How can an antibody grip a largely helical surface where oily side chains lie right beside acidic and polar ones? Covering the first kind tends to strip water from the second, which then need new partners. The bacterial toxin RelE2 poses this problem to a series of antibody Fv variants. All structures and outcomes below are predictions from a model, untested by experiment.

Target sequence: MLPIVWLASASRNLADIVGFIAQDNPAAARKLKTQIEASVLPTAEHPYVFRPGRVAGTRELVAHPNYIVVYRVTARAIEVLRVLHARQQYP

Starting design: VH: QITLKESGPTLVKPTQTLTLTCTFSGFSDDDSDIKLSWIRQPPGKALEWLASINNADNKNYNPSLKSRLTVTKDTSKNQVVLTMTNMDPVDTATYYCARYVWPLKSYWGQGTLVTVSS VL: DIQMTQSPSSLSTSVGDRVTITCRASQDIRDFLAWYQQKPGKAPKLLIYDASTLESGVASRFSGSGSGTDFTFTISSLQPEDVATYFCQQTFRYPLTFGQGTKLEIK

Backbone model:
Amino acid sequence: MLPIVWLASASRNLADIVGFIAQDNPAAARKLKTQIEASVLPTAEHPYVFRPGRVAGTRELVAHPNYIVVYRVTARAIEVLRVLHARQQYP
Amino acid sequence: QITLKESGPTLVKPTQTLTLTCTFSGFSDDDSDIKLSWIRQPPGKALEWLASINNADNKNYNPSLKSRLTVTKDTSKNQVVLTMTNMDPVDTATYYCARYVWPLKSYWGQGTLVTVSS
Amino acid sequence: DIQMTQSPSSLSTSVGDRVTITCRASQDIRDFLAWYQQKPGKAPKLLIYDASTLESGVASRFSGSGSGTDFTFTISSLQPEDVATYFCQQTFRYPLTFGQGTKLEIK
């Protein structure tokens, strides 16, 4: 079972999303934060269960109909790289 | 494709109430992270935010104008309505509606010039 | 209220020159900053959001940088079609506020 590590980029993404929602609805923002954080937990036991990402070596999961999480699997950890709006262009 | 269009009178007299409608398409109205905002720009001057409303009916107003502003929405018609009371010649401006979606993207209507004069 | 102070208020320069416009927030706004282009009689056009992310379809000569309180907008090589007024906007806290604008002209 691999530890889950949130890189600074992903933590900033989540904080910004939550802050944007919280301007209008703090309760909805807290719920969304919890939902996104919980969505990555299955990767600890099942690193490859979710689809491949657009960048080689990454994977994508749908945390919410409007939000996706991009992560990669290393020898030591599940590294959470980005949290994006589902319609946001990346890499 | 996201579109927004402002409609309403182009000329109002001082003390009258202005009612502007923004009709929008291309976004679902049940997404709570979407905001619609009203912004105005007097000729040759800076933009000024007036009000915002989201899908969950959370409303925010510019505090300097709050007593004069009301924003409402009709989700069945994809419309947001701004009402501004006690219009004065200094309120002459182009009025825009804009839709904000995280991550800070915005989509603007073409604007409508409202002239306030006798 | 978060005040946005933009510098310079106007700028006249030559085609091909590098253009730099700055925007300073009176409080920390993290990356909640957008840059707009506005031509006379037109609505503002979004160029950059999240301080540095280029909107789809916007030319690569436009860029943005900064976070917190100090932000910079750059046109790497000015083109004739870039004549416009440019604004920054913060969307971190209500009331949402705009810079006063920078009018860009060609000599």
């Amino acid at each position: 079972m691999l530890p889950i590590v949130w890189l600074a980029s992903a933590s900033r993404n989540l904080a910004d999303i939550v802050g944007f929602i919280a301007q209008d609805n703090p309760a909805a923002a807290r719920k969304l934060k919890t939902q996104i954080e919980a969505s990555v937990l299955p990767t600890a036991e099942h690193p490859y269960v979710f689809r491949p990402g657009r960048v080689a070596g990454t994977r994508e999961l749908v945390a919410h109909p409007n939000y996706i999480v991009v992560y990669r699997v290393t020898a030591r950890a599940i590294e959470v790289l980005r949290v994006l709006h589902a319609r946001q262009q990346y890499p | 494709q996201i579109t927004l269009k402002e409609s309403g009178p182009t000329l109002v007299k001082p003390t009258q109430t202005l009612t502007l409608t923004c009709t929008f398409s291309g976004f679902s109205d049940d997404d709570s992270d979407i905001k619609l905002s009203w912004i105005r720009q007097p000729p040759g001057k800076a933009l000024e935010w007036l009000a915002s409303i989201n899908n969950a009916d959370n409303k925010n107003y510019n505090p300097s104008l709050k007593s004069r502003l009301t924003v409402t929405k009709d989700t069945s018609k994809n419309q947001v309505v701004l009402t501004m009371t006690n219009m004065d010649p200094v309120d002459t401006a182009t009025y825009y509606c804009a839709r904000y979606v995280w991550p800070l993207k915005s989509y603007w209507g073409q604007g409508t010039l409202v002239t306030v004069s006798s | 209220d978060i005040q946005m102070t933009q510098s310079p208020s106007s700028l006249s320069t030559s085609v091909g020159d590098r253009v730099t416009i700055t925007c300073r927030a009176s409080q920390d706004i993290r990356d909640f900053l957008a840059w707009y282009q506005q031509k006379p009689g037109k609505a503002p056009k979004l160029l950059i959001y999240d301080a540095s992310t280029l909107e789809s379809g916007v030319a690569s000569r436009f860029s943005g940088s900064g976070s917190g309180t100090d932000f910079t907008f750059t046109i790497s090589s000015l083109q004739p079609e870039d004549v416009a007024t440019y604004f920054c906007q913060q969307t971190f806290r209500y009331p949402l506020t705009f810079g006063q604008g920078t009018k860009l002209e060609i000599k």

Binder residues carry the prefix VH or VL, and residues without one belong to the target. Numbering runs sequentially along each chain and follows no antibody scheme.

Problem. In CDR-L3, VL T91 hydrogen-bonds to the target's Q23 through the backbone. How does VL T91->I compare with the starting design?

Solution. It is predicted to bind better and becomes the best design so far. The bond to Q23 persists, as a backbone bond can when a side chain is swapped. No new contact explains the gain.

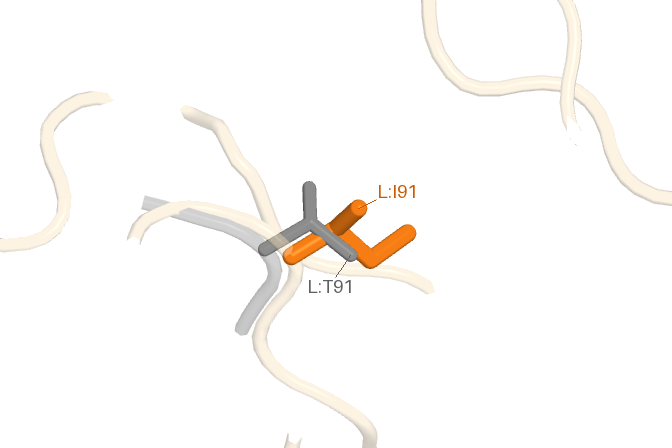
VL T91->I, with the old side chain gray and the new one orange; target residues, blue in close-ups, are too distant to be drawn here. Only one of the repeated predictions is pictured each time, with dashes for its possible hydrogen bonds; the text goes by what most predictions agree on, which may be fewer bonds.

Problem. VH N54 in CDR-H2 grazes D24, and VL F32 in CDR-L1 rests against D16 and F20. What follows from VH N54->R / VL F32->Y?

Solution. The pair is predicted to bind far worse and is dropped. The model cannot place this antibody reliably. A long arginine or an added hydroxyl might crowd the interface, but this trial cannot separate the two changes.

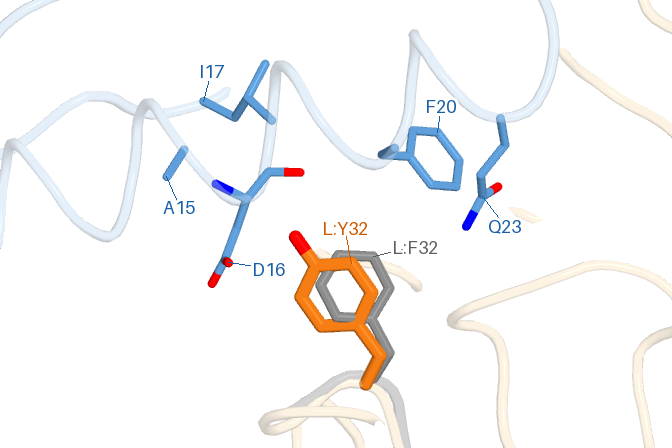
VL F32->Y, laid onto the earlier design's pose, with target A15, D16, I17, F20 and Q23.

Problem. VL Y94 in CDR-L3 lies against Q23 and D24 and hydrogen-bonds to D24. What does VL Y94->N do?

Solution. This variant is predicted to bind worse, so tyrosine stays. Asparagine still bonds to D24 but loses the ring's packing. Elsewhere, VH N58 meets N25, and VL D31 no longer sits near the like charge of D16, apparently without compensating. The ring probably contributes something that a hydrogen bond alone does not.

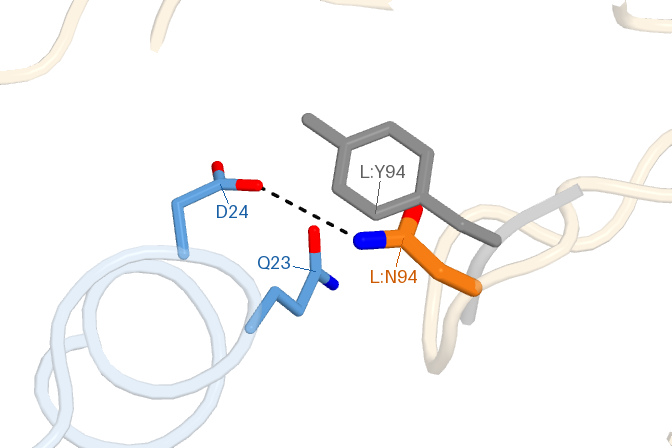
VL Y94->N beside target Q23 and D24.

Problem. VH W102 in CDR-H3 spreads over D16, I17, F20 and H85. How does VH W102->S fare?

Solution. It is predicted to bind about the same and is not kept. Serine touches only F20, while VL F32 gains contact with G19. The contacts do not explain why losing so much packing costs so little.

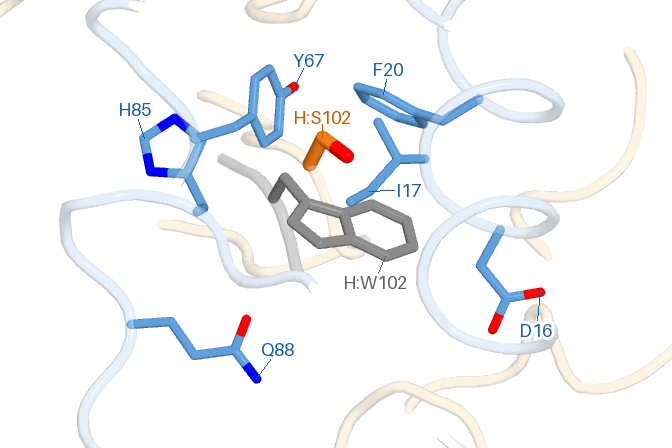
VH W102->S among target D16, I17, F20, Y67, H85 and Q88.

Problem. VH K35 in CDR-H1 lies along F20 and D24, hydrogen-bonds to Q23 and forms a salt bridge with D24. What is the effect of VH K35->I?

Solution. The design is predicted to bind far worse, and lysine is retained. No dependable arrangement of the complex emerges. Isoleucine offers neither a charge nor a hydrogen-bonding side chain, so it probably leaves Q23 and D24 short of a partner.

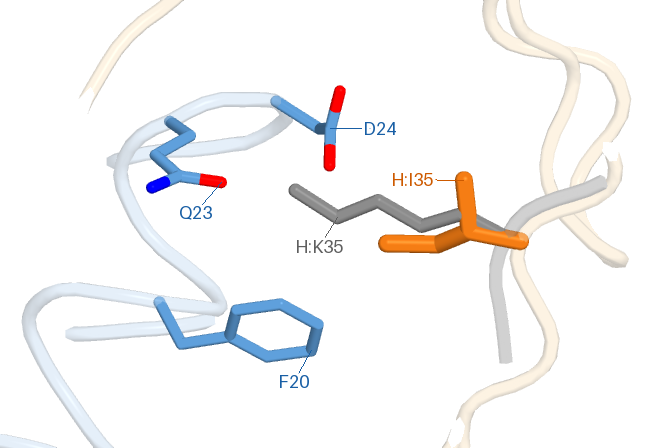
VH K35->I, laid onto the earlier design's pose, with target F20, Q23 and D24.

Problem. VH P103 in CDR-H3 sits against Q88. What happens with VH P103->L?

Solution. Predicted binding is about the same, and proline stays. The antibody shifts on the target, with leucine against F20 and VH V101 against R87. VH W102 leaves D16 and F20 for Q88 and a hydrogen bond to Y67, while VH K35 loses its bond to Q23. These gains and losses plausibly cancel.

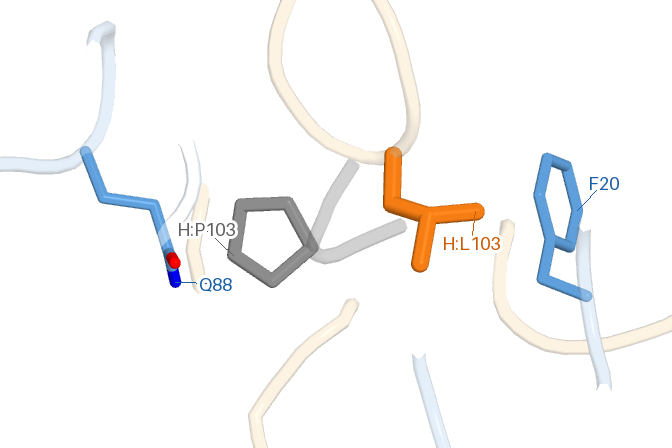
VH P103->L with target F20 and Q88.

Problem. In the best design so far, VH K35 engages F20, Q23 and D24. How does VH K35->V compare?

Solution. Valine is predicted to bind far worse and is set aside. As with isoleucine, the model finds no trustworthy placement. Both residues are short, branched and neutral, which suggests that this position needs lysine's reach, its charge, or both.

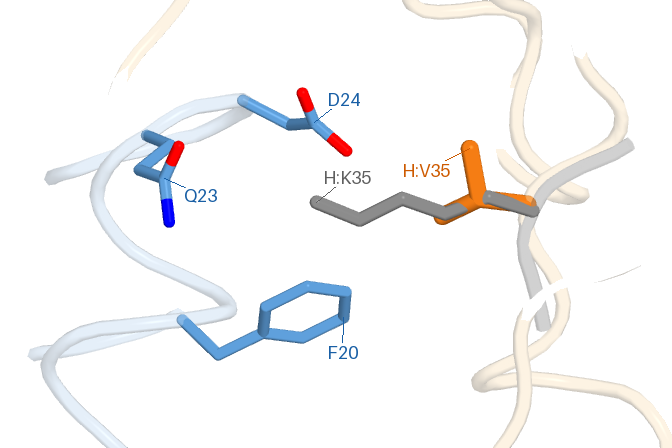
VH K35->V with target F20, Q23 and D24.

Problem. VH V101 in CDR-H3 has no consistent contact with the target. What comes of VH V101->A?

Solution. With alanine the design is predicted to bind better, and the change is carried forward. The new residue only brushes F20, too lightly to explain the result. A smaller side chain may let the loop settle more comfortably.

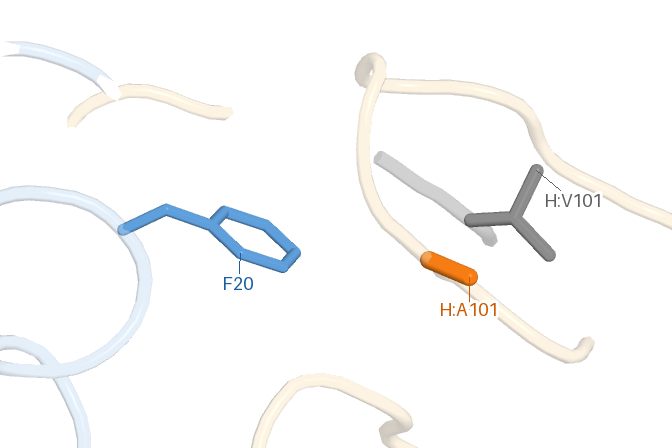
VH V101->A near target F20.

Problem. VH N60 in CDR-H2 hydrogen-bonds to D24. How does the design respond to VH N60->D?

Solution. It is predicted to bind far worse, so asparagine remains. Aspartate has nearly the same shape, but it replaces a hydrogen-bond donor with a negative charge next to D24. Repulsion and the lost bond are the likely causes.

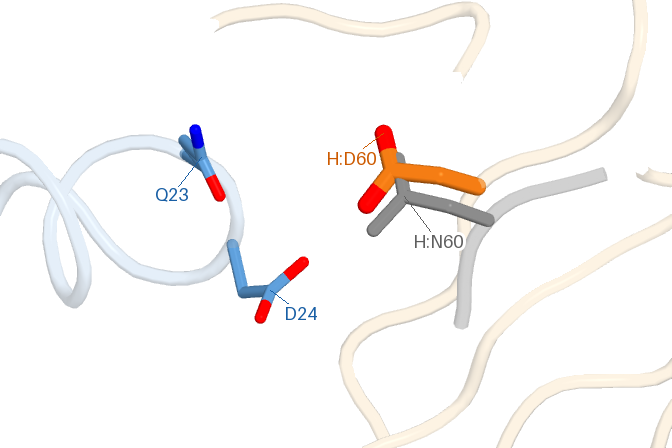
VH N60->D beside target Q23 and D24.

Problem. VH Y100 in CDR-H3 skims F20, and VL R30 in CDR-L1 forms a salt bridge with D16. What does VH Y100->A / VL R30->K do?

Solution. The resulting design is predicted to bind worse, and neither change is kept. Alanine still skims F20, but VH L104 loses its packing there. Lysine, though positive, makes no lasting contact with the target. Arginine's longer reach may matter, as may tyrosine's support of the loop, but neither is tested alone.

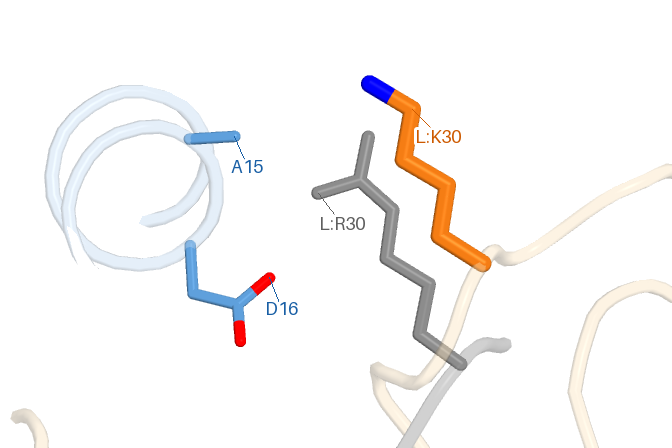
VL R30->K near target A15 and D16.

Problem. In CDR-L3, VL F92 makes a backbone hydrogen bond to Q23, while VL Y94 covers Q23 and D24 and bonds to D24. How does VL F92->M / VL Y94->P fare?

Solution. This pair is predicted to bind far worse and is discarded. The complex is too uncertain for its contacts to be read. Proline removes the aromatic ring and constrains the backbone, which could distort the loop, although methionine may share the blame.

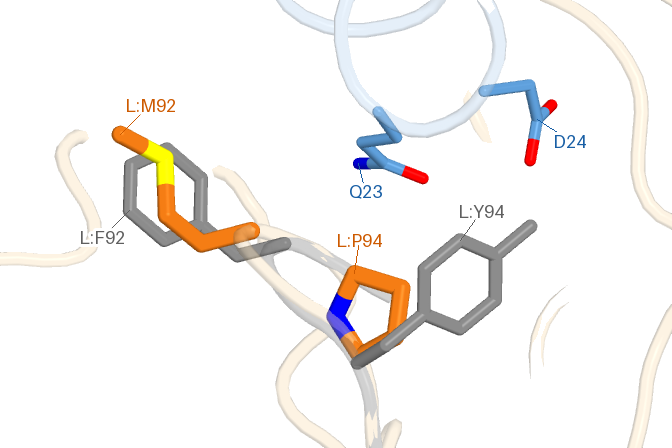
VL F92->M / VL Y94->P with target Q23 and D24.

Problem. VH S32 in CDR-H1 only just reaches I21. What is the result of VH S32->I?

Solution. The variant is predicted to bind better and is now the best design so far. Isoleucine packs against I21, a pairing of nonpolar side chains that probably drives the gain. VH P103 also meets H85, VH L104 moves from F20 to H85 and R87, and VH D33 loses its hydrogen bond to Y67.

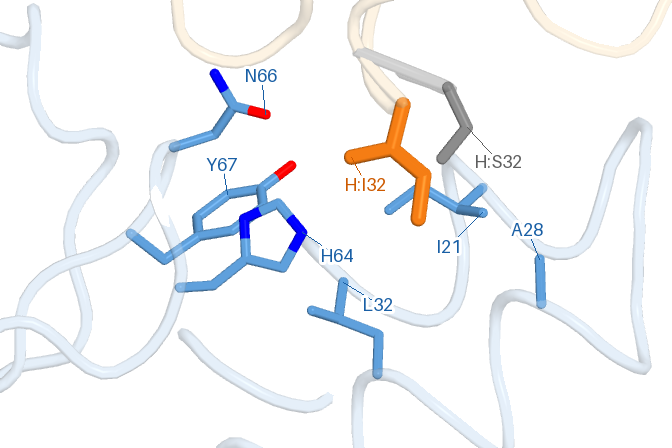
VH S32->I among target I21, A28, L32, H64, N66 and Y67.

Problem. At this stage, neither VL D31 in CDR-L1 nor VL L96 in CDR-L3 holds a stable contact with the target. What follows from VL D31->T / VL L96->W?

Solution. The design is predicted to bind better, and both changes are kept. Tryptophan hydrogen-bonds to Q23, and threonine lightly touches D16. VH D33 packs against I21 and recovers its bond to Y67, and VH W102 reaches Y67 too. VH P103 lets go of H85, and VH L104 of H85 and R87. The bond to Q23 may help, as may having less negative charge near D16, but the credit cannot be divided.

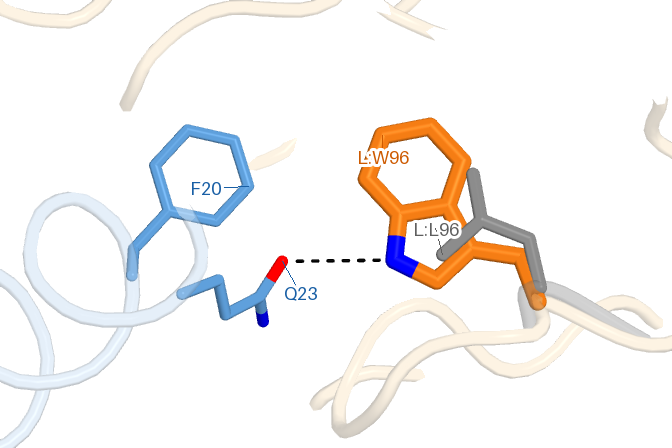
VL L96->W beside target F20 and Q23.

Problem. VH A101 brushes F20, and VL R30 pairs with the charge of D16. What happens with VH A101->I / VL R30->D?

Solution. This combination is predicted to bind far worse and is rejected. Aspartate finds a salt bridge with R12 but sits close to the negative D16. Isoleucine still only brushes F20, and VH W102 loses contact with Y67. Charge reversal is a likely cause, though bulk at VH position 101, where alanine outperforms valine, may contribute.

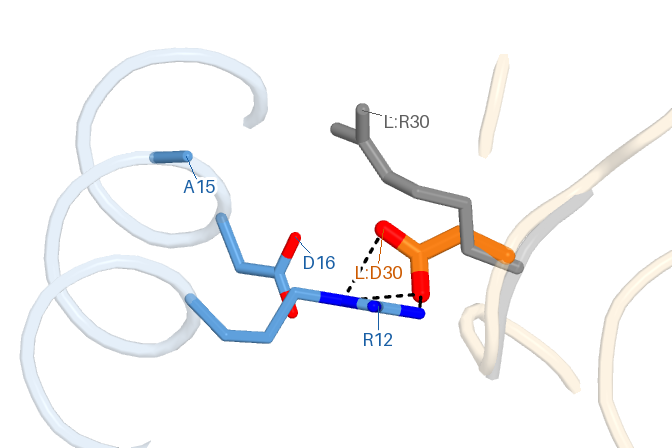
VL R30->D with target R12, A15 and D16.

Problem. VH W102 now lies against D16, I17, F20, Y67 and H85. How does VH W102->F compare with the best design so far?

Solution. The two are predicted to bind about equally, and tryptophan stays. Phenylalanine keeps only D16 and I17, while VH I32 reaches the target's L32 and VL D50 comes near the like charge of D16. Taken with the serine trial, this suggests a position tolerant of quite different side chains.

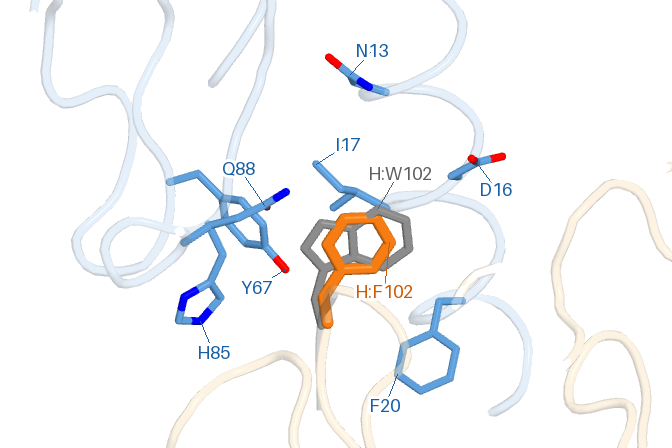
VH W102->F among target N13, D16, I17, F20, Y67, H85 and Q88.

The best design overall carries VH S32->I / VH V101->A / VL D31->T / VL T91->I / VL L96->W. It is predicted to bind far better than the start, and its interface is modelled with confidence.

Final design: VH: QITLKESGPTLVKPTQTLTLTCTFSGFSDDDIDIKLSWIRQPPGKALEWLASINNADNKNYNPSLKSRLTVTKDTSKNQVVLTMTNMDPVDTATYYCARYAWPLKSYWGQGTLVTVSS VL: DIQMTQSPSSLSTSVGDRVTITCRASQDIRTFLAWYQQKPGKAPKLLIYDASTLESGVASRFSGSGSGTDFTFTISSLQPEDVATYFCQQIFRYPWTFGQGTKLEIK

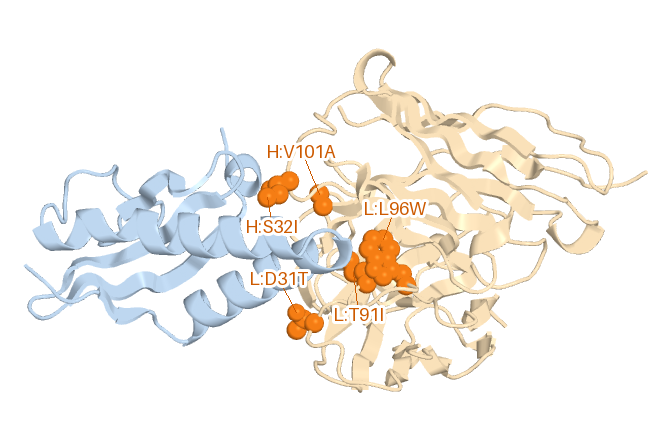
The whole final complex, with the target pale blue, the binder pale orange and the side chains that differ from the start as orange spheres.

Above all, the predictions favor polar partners for the target's Q23 and D24: a long, positive lysine at VH 35, a neutral hydrogen-bond donor at VH 60, a tyrosine that both packs and bonds at VL 94, and backbone bonds from VL 91 and VL 92. They also favor isoleucine at VH 32 against I21, isoleucine at VL 91, and a small residue at VH 101. On the evidence of paired changes only, they prefer arginine at VL 30 facing D16, phenylalanine at VL 32 over D16 and F20, and threonine at VL 31 together with tryptophan at VL 96 bonding to Q23. VH 102 appears undemanding despite its broad contact.

The predictions argue against acidic side chains next to D24 and probably D16, against short nonpolar replacements for VH K35, and against giving up the ring of VL Y94.